A Minibinder Against a Bacterial Nucleotidyl Transferase Domain

The starting design was a helical minibinder of 64 residues, lying with its second and fourth helices against a bacterial nucleotidyl transferase domain-containing protein. Every structure and effect on binding described here was a computer prediction, presumably a sensible estimate but never a measurement.

Target sequence: MRKLKAAGIILAAGQGKRMNSTISNKVTLNLGDKPMVKKTVEVLRKAGIKPIVIVVGFQKESVTNLFKNQKDIIFAEQHDRLGTAHAAQEGMRMLPKNVKDFFVVNGDDSAFYKPDIFDKLFSEHKKNKNAITFLTLRVKNPFGLGRIIRSRLGKVVAIFEEKDASEKQRRIKEINPGCYLFNIDFFRKNISKTPKSSVTGEFYIVSLIPLALKDGKKVEGIDAGHIPWRGVNTNEELEEATKIFLEFQKSES

Starting binder sequence: MTKEEREEIKEEIKEYYEEYDDIFDYYLKILVGDGKTYDLDDDVLDEMDDDDLLFLHRIMKAIE

In silico complex, binder last:
Amino acid sequence: MRKLKAAGIILAAGQGKRMNSTISNKVTLNLGDKPMVKKTVEVLRKAGIKPIVIVVGFQKESVTNLFKNQKDIIFAEQHDRLGTAHAAQEGMRMLPKNVKDFFVVNGDDSAFYKPDIFDKLFSEHKKNKNAITFLTLRVKNPFGLGRIIRSRLGKVVAIFEEKDASEKQRRIKEINPGCYLFNIDFFRKNISKTPKSSVTGEFYIVSLIPLALKDGKKVEGIDAGHIPWRGVNTNEELEEATKIFLEFQKSES
Amino acid sequence: MTKEEREEIKEEIKEYYEEYDDIFDYYLKILVGDGKTYDLDDDVLDEMDDDDLLFLHRIMKAIE
């Protein structure tokens, strides 16, 4: 029986304006035969992650209606558009008191992860007593994705978003897909310390990484290399993700 | 840290800044904590305590 001693938080509050989804949350759009958020829940369940908190917001009923009467699913609500740090904080507040570590994943692009990715993250997290352990991937086209900056010794030093990256940094192929594992005591202590973006007015979960490093805490980016994965922010990207996902399912059978 | 050691650290940070100003900005937002972007000038570095200055130096040196 597959079992991880970790809870999971799914971020599903965002509007997804570029996908023209006005009556439902974008995470309810299908990836193959099922809504993306349903596939994300299946991924976490296969990894033995429980309970699962889904953070809802924009068109919240479109998401909550998919999971009625499911005992392992808890909903948290993000009422204000304050970013991923705020969304994750709302999710963390709904976790049972005995949770020591928890994953945070996106509701729209997390269908591609096999259980062994979560096993690897959790194993390294506990072995090294990390405050943060997160997934990194290598991709052919990193446009729009956070770029991983490592020291000469391979330690994560920074993550630069597309808008903040230099031309040299934009060529980096190692990216942040948004799959994190947090120690709950670290997260609780530090989430309110995340800075407000001067551009968006939002608070981003990725800012916990430099906060951890400044505080002398361990942070580990686990490079899983090249897996079939695609970020989903436009309808064109959803079409590409569907092709990749269907090919991925064939190889698993 | 001696006065001479502190001045050497500051000069090395200024040298790293020429290529890695974005790493400087990235961490300065955390160290100062007010969410503002600061240019590299003497006031910002002179206001840091020794621990923060050493941390900034280590991070920027590790990238080199």

The site comprised a target strand running from V157 to F160, a helix bearing P210, L211, L213 and K214, and their surroundings. The binder's second helix presented D22, I23, Y26, Y27, I30 and L31. Its fourth contributed F55, I59 and I63, and its tail reached the target's R152. Each mutant was made from the best design so far, the incumbent, and compared with it. All changes were in the binder.

The first mutant combined I23Q and F55M. I23 had rested on the target's F160, and F55 against its L213 and K214. The pair ranked far worse, and no reliable binding arrangement emerged. A polar amide and a flexible chain may have covered these surfaces poorly, but their effects could not be separated.

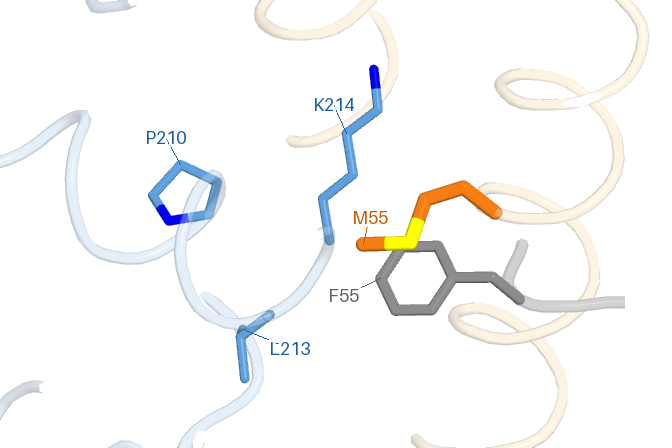
F55M beside target P210, L213 and K214, with the old side chain gray, the new one orange and the target's residues blue. Throughout, dashed lines are the polar contacts of just the one model drawn; the text counts only contacts that most of the models share.

F55D alone replaced the ring that lay against target L213 and K214. It ranked worse, and the binder's placement became uncertain. Although aspartate can pair with lysine, this position probably needed to cover the leucine and the hydrocarbon stem of the lysine, a task ill suited to a short, charged group.

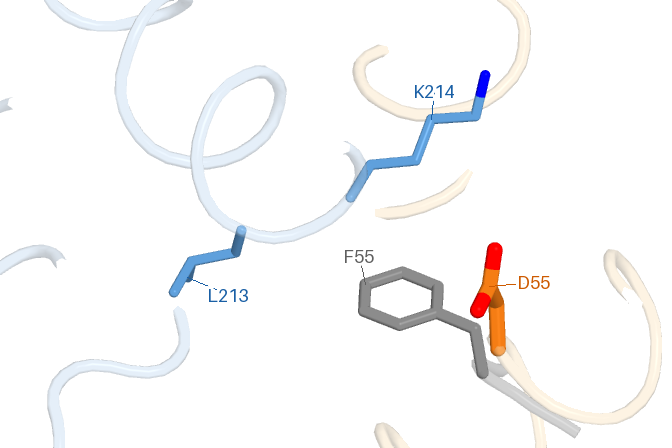
F55D near target L213 and K214, with the mutant overlaid on the incumbent's pose.

D22E came with E64L. D22 had touched target F160 and hydrogen-bonded to Q169, while the backbone of E64 bonded to R152. The ranking hardly moved, and neither change was kept. E22 touched F160 and S166 but lost the Q169 bond. L64 retained the link to R152, which needed no particular side chain.

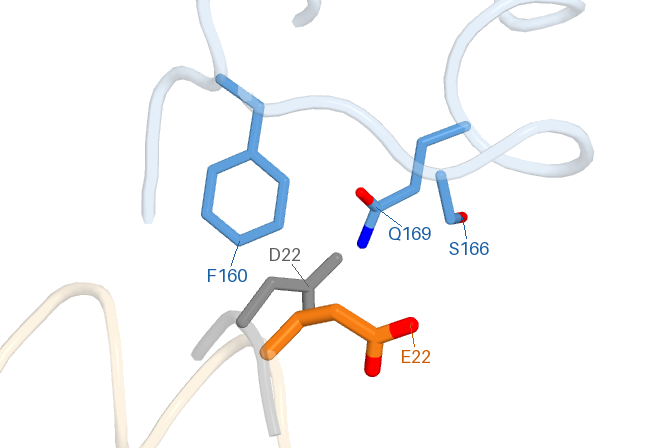
D22E with target F160, S166 and Q169.

Y26I was paired with F55M. Y26 had lain against target A158, F160 and P210 and hydrogen-bonded to the backbone of I159, while F55 covered L213 and K214. This mutant ranked far worse and had no dependable pose. Isoleucine, which branches close to the backbone, may have fitted badly, though the methionine could also have been responsible.

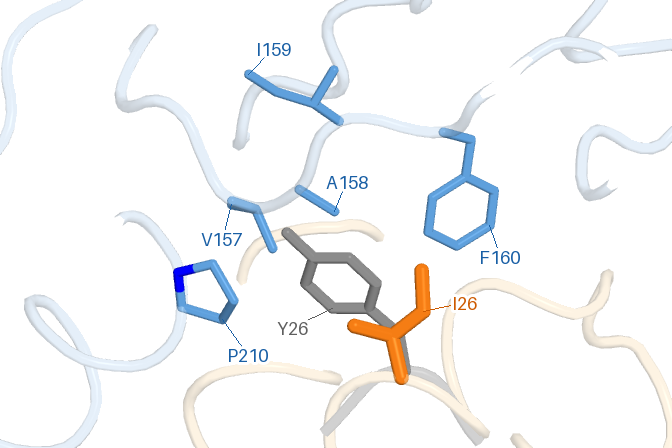
Y26I near target V157 to F160 and P210, with the mutant overlaid on the incumbent's pose.

Y26K and F55E replaced the same two rings, one against the target's strand and P210, the other against L213 and K214. The result ranked far worse, with no convincing placement. Both changes put charge on largely nonpolar patches, where shedding water was probably costly.

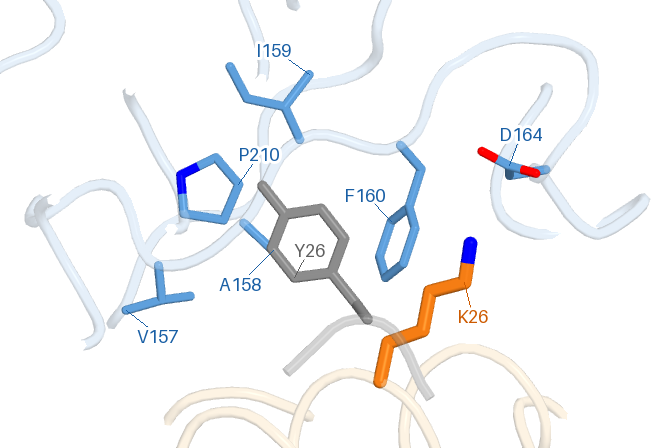
Y26K among target V157 to F160, D164 and P210.

Y26V, Y27F and F55W were tried together. Alongside the contacts of Y26 and F55 just described, Y27 had touched target V157 and P210 and hydrogen-bonded to the V157 backbone. The triple mutant ranked far worse and could not be placed with confidence. All three new residues were hydrophobic, so altered shape or the loss of both tyrosine hydroxyls may have mattered.

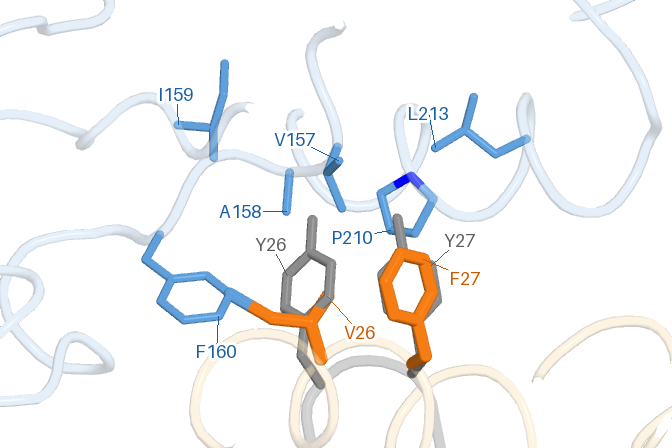
Y26V and Y27F with target V157 to F160, P210 and L213.

E64A shortened the terminal residue, whose backbone had bonded to target R152. It ranked better and became the incumbent. A64 only grazed R152, so the contacts did not explain the gain. A small residue may have suited the tail, since the larger leucine, in its double mutant, had brought no benefit.

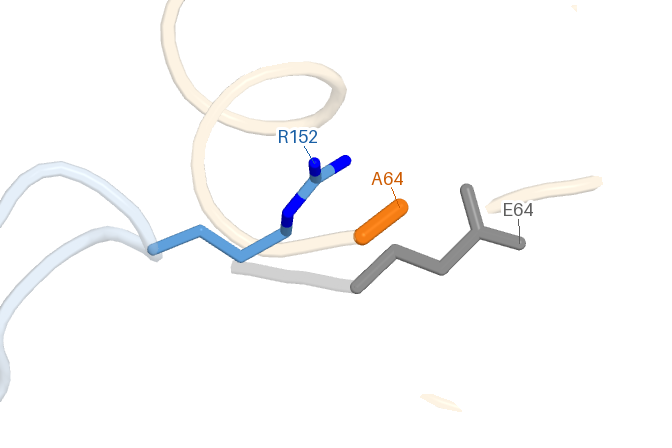
E64A beside target R152.

Y27F and F55M altered the tyrosine bonded to the target's V157 backbone and the ring against L213 and K214. Together they ranked far worse, leaving the pose unresolved. Phenylalanine lacks the hydroxyl that presumably made that bond. However, F55M had now appeared in three poor mutants and never alone, so the cause remained ambiguous.

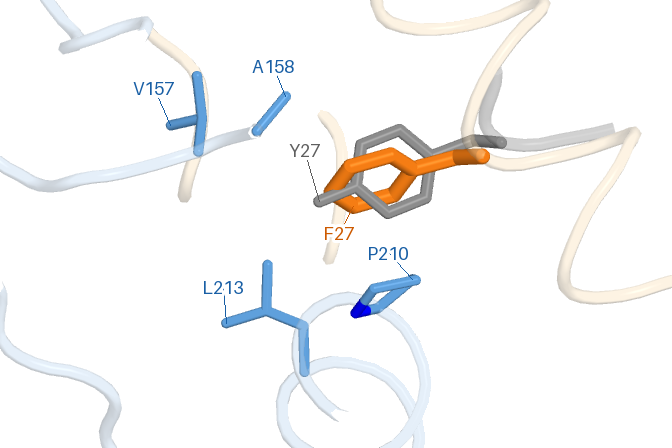
Y27F with target V157, A158, P210 and L213.

D49S changed a loop residue with no persistent target contact. It ranked about the same and was not retained. Serine also stayed clear of the target, which probably explained the indifference.

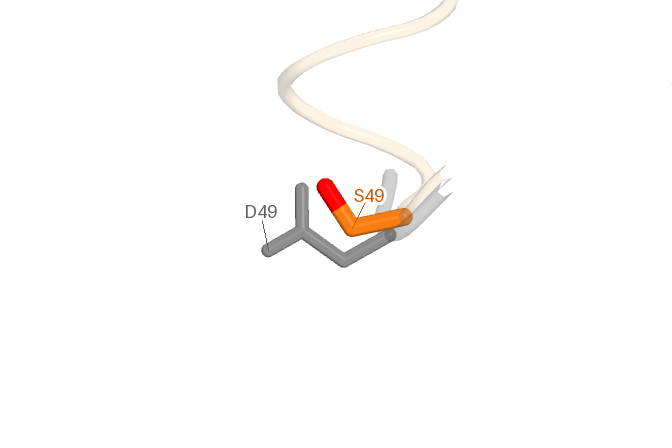
D49S, with no target residue near enough to be drawn.

A62P fell near the end of the fourth helix, where the alanine's backbone had bonded to that of target R152. The mutant ranked far worse. That bond survived, so the contacts offered no explanation. Proline has a constrained backbone and no amide hydrogen, and may have strained the end of the helix.

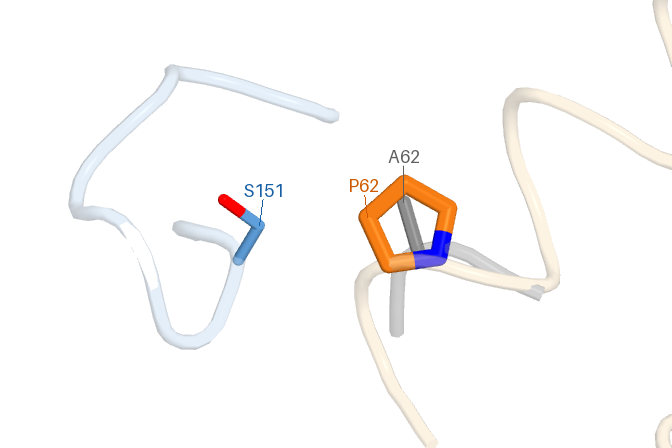
A62P beside target S151.

L31F, F55L and A62G arrived together. L31 had touched target K214, F55 both L213 and K214, and A62 the backbone of R152. This combination ranked better, and all three changes were carried forward. F31 and L55 preserved their predecessors' contacts. G62 kept its bond and added another to R152, as the backbones of K61 and A64 also bonded to that arginine. Glycine's flexibility may have let the tail settle around it, though no single change could be credited.

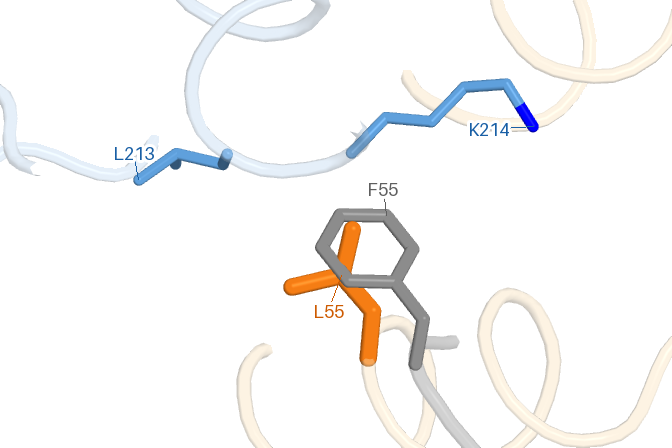
F55L against target L213 and K214.

The next mutant carried D22E, Y27E and G62S. D22 had engaged target F160 and Q169, Y27 the V157 backbone and P210, and G62 had bonded to R152. It ranked far worse, without a trustworthy pose. Because D22E had been tolerated earlier, suspicion fell on the charge replacing the ring at 27 or on reduced backbone freedom at 62.

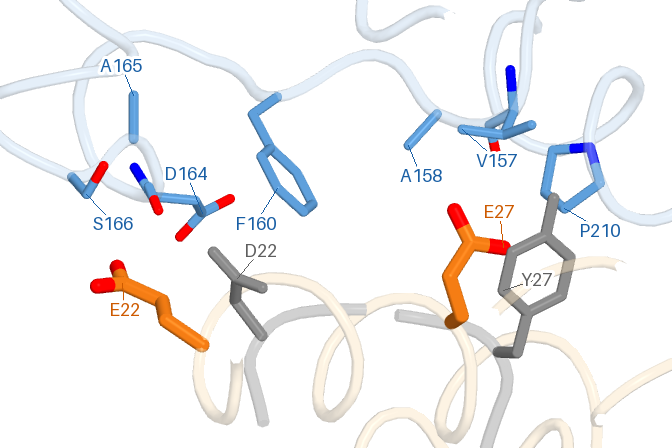
Y27E and D22E near target V157, A158, F160, D164 to S166 and P210, with the mutant overlaid on the incumbent's pose.

G35S added a side chain to a loop glycine that only brushed target K196 and S198. It ranked far worse, and the binding mode was no longer well defined. Such faint contacts could hardly account for this. The binder's loop may have required a backbone conformation that glycine adopts more easily than other residues.

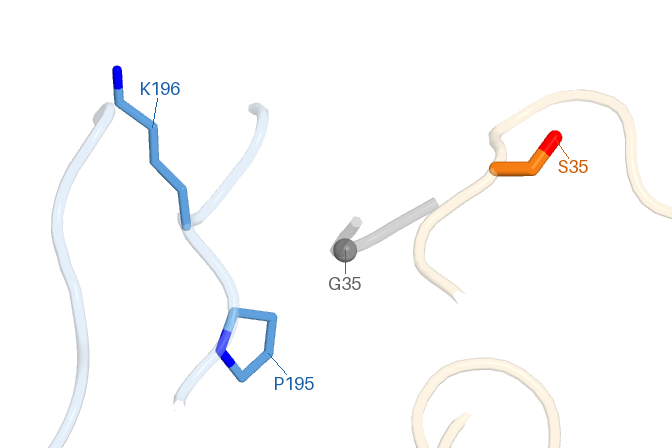
G35S near target P195 and K196, with the mutant overlaid on the incumbent's pose.

I30Y enlarged a residue nestled among target P195, P210 and L211. The mutant ranked far worse. Y30 kept both prolines and reached S207 but lost L211, while the binder's Y27 regained a contact with V157. The long, polar-tipped ring probably fitted this nonpolar patch less well than a compact isoleucine.

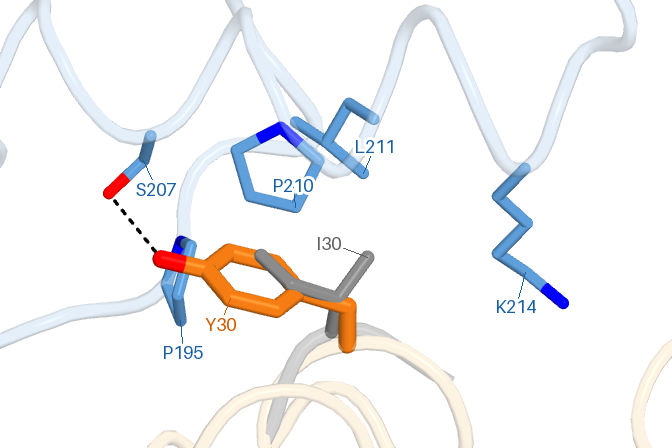
I30Y among target P195, S207, P210, L211 and K214.

D22N was combined with I63L. D22 had touched target F160 and bonded to Q169, and I63 had rested on V157. The pair ranked better and became the new incumbent. N22 kept both contacts and added a hydrogen bond to the backbone of target D164, while L63 stayed on V157. An amide can donate to a backbone carbonyl where a carboxylate cannot, a plausible source of the gain, although the leucine may have contributed.

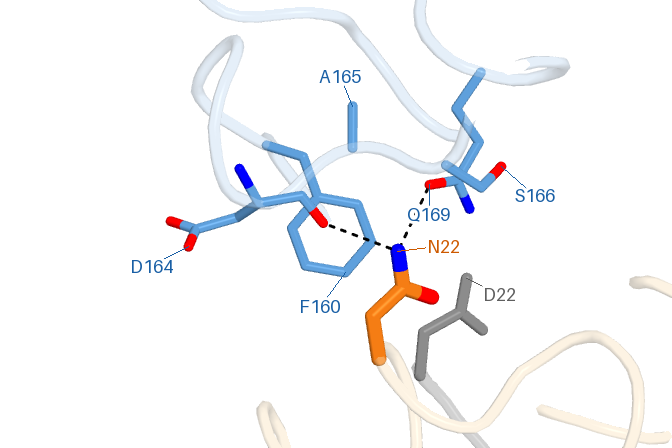
D22N with target F160, D164 to S166 and Q169.

Y26L alone replaced the tyrosine that touched target A158, F160 and P210 and bonded to the I159 backbone. It ranked about level with the incumbent and was not adopted. L26 kept all three nonpolar contacts without the hydrogen bond, and the binder's I30 gained a contact with K214. Filling the space thus seemed to matter more than the bond. The earlier isoleucine, valine and lysine mutants differed in shape or charge, but all had also changed position 55.

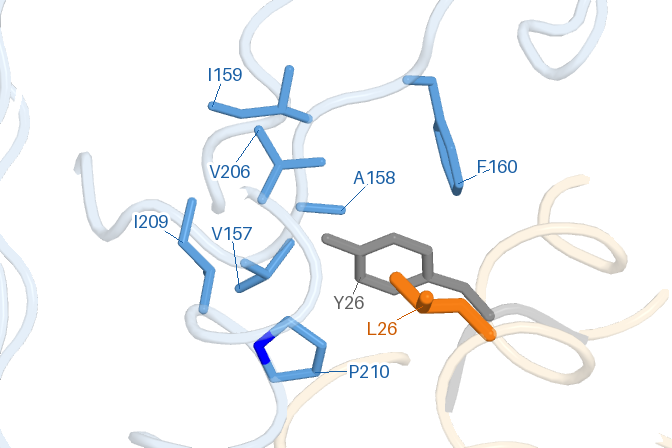
Y26L among target V157 to F160, V206, I209 and P210.

Y27M and K61W changed the tyrosine that touched target P210 and bonded to the V157 backbone, and a lysine whose backbone bonded to R152. This mutant ranked worse. M27 touched V157 and P210 without the bond, while W61 kept its backbone link and leaned on R152. Elsewhere in the binder, Y26 traded its I159 bond for one to S207, K29 reached P195 and the K196 backbone, L63 left V157, and A64 lost R152. The binder had apparently shifted, and the new contacts seemed not to repay the losses.

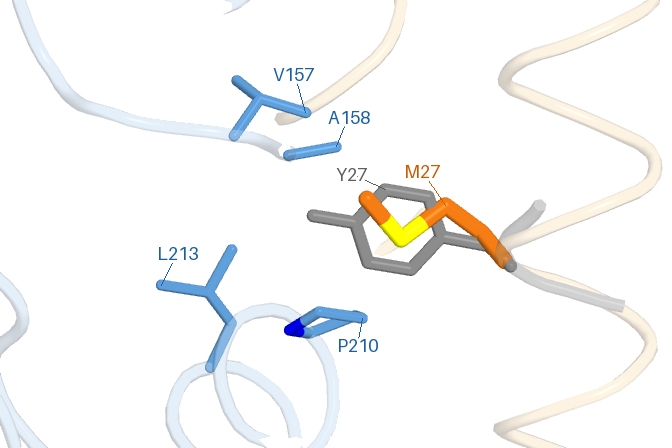
Y27M with target V157, A158, P210 and L213.

I23T was paired with Y26L. Both original residues had touched target F160, with Y26 also engaging A158, P210 and the I159 backbone. The combination ranked far worse. T23 still touched F160 and bonded to Q169, but L26 no longer reached A158. The binder's K29 gained contacts with P195 and K196, and I30 with K214. Since Y26L alone had been neutral, threonine was implicated, either by itself or because shrinking both residues left the strand poorly covered.

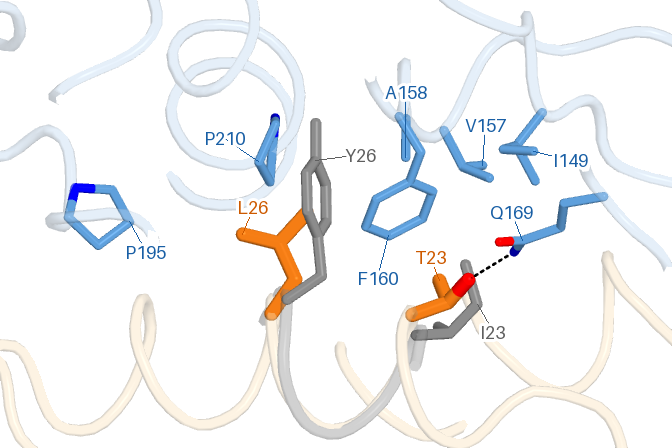
Y26L and I23T with target I149, V157, A158, F160, Q169, P195 and P210.

The best design overall carried D22N, L31F, F55L, A62G, I63L and E64A. It ranked far better than the start, and its interface was predicted with confidence. The modelled complex also had salt bridges from binder E19 to target K168 and from binder D52 to target K214.

Final binder sequence: MTKEEREEIKEEIKEYYEEYDNIFDYYLKIFVGDGKTYDLDDDVLDEMDDDDLLLLHRIMKGLA

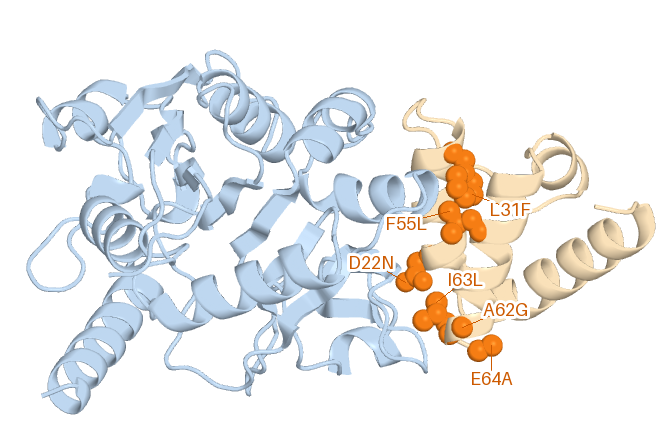
The final complex, with the target pale blue, the binder pale orange and the side chains that differ from the start as orange spheres.

For this target, the predictions favored a nonpolar core edged with hydrogen bonds. On the binder's second helix, that meant isoleucine at 23 against F160, tyrosine or leucine at 26 over A158, F160 and P210, and a compact isoleucine at 30 among P195, P210 and L211. Tyrosine at 27 bonded to the V157 backbone, and asparagine at 22 bridged D164 and Q169, although neither position was varied alone. Leucine or phenylalanine served at 31 and 55, against K214 and the L213–K214 patch respectively, and aliphatic residues at 59 and 63 covered V157.

The predictions also favored glycine at 35 and a small, pliable tail, with G62 and A64, offering its backbone to R152. The clearest things to avoid were aspartate at 55, tyrosine at 30, serine at 35 and proline at 62. On evidence from combined changes only, they also disfavored polar residues at 23, charge at 26 and replacement of Y27.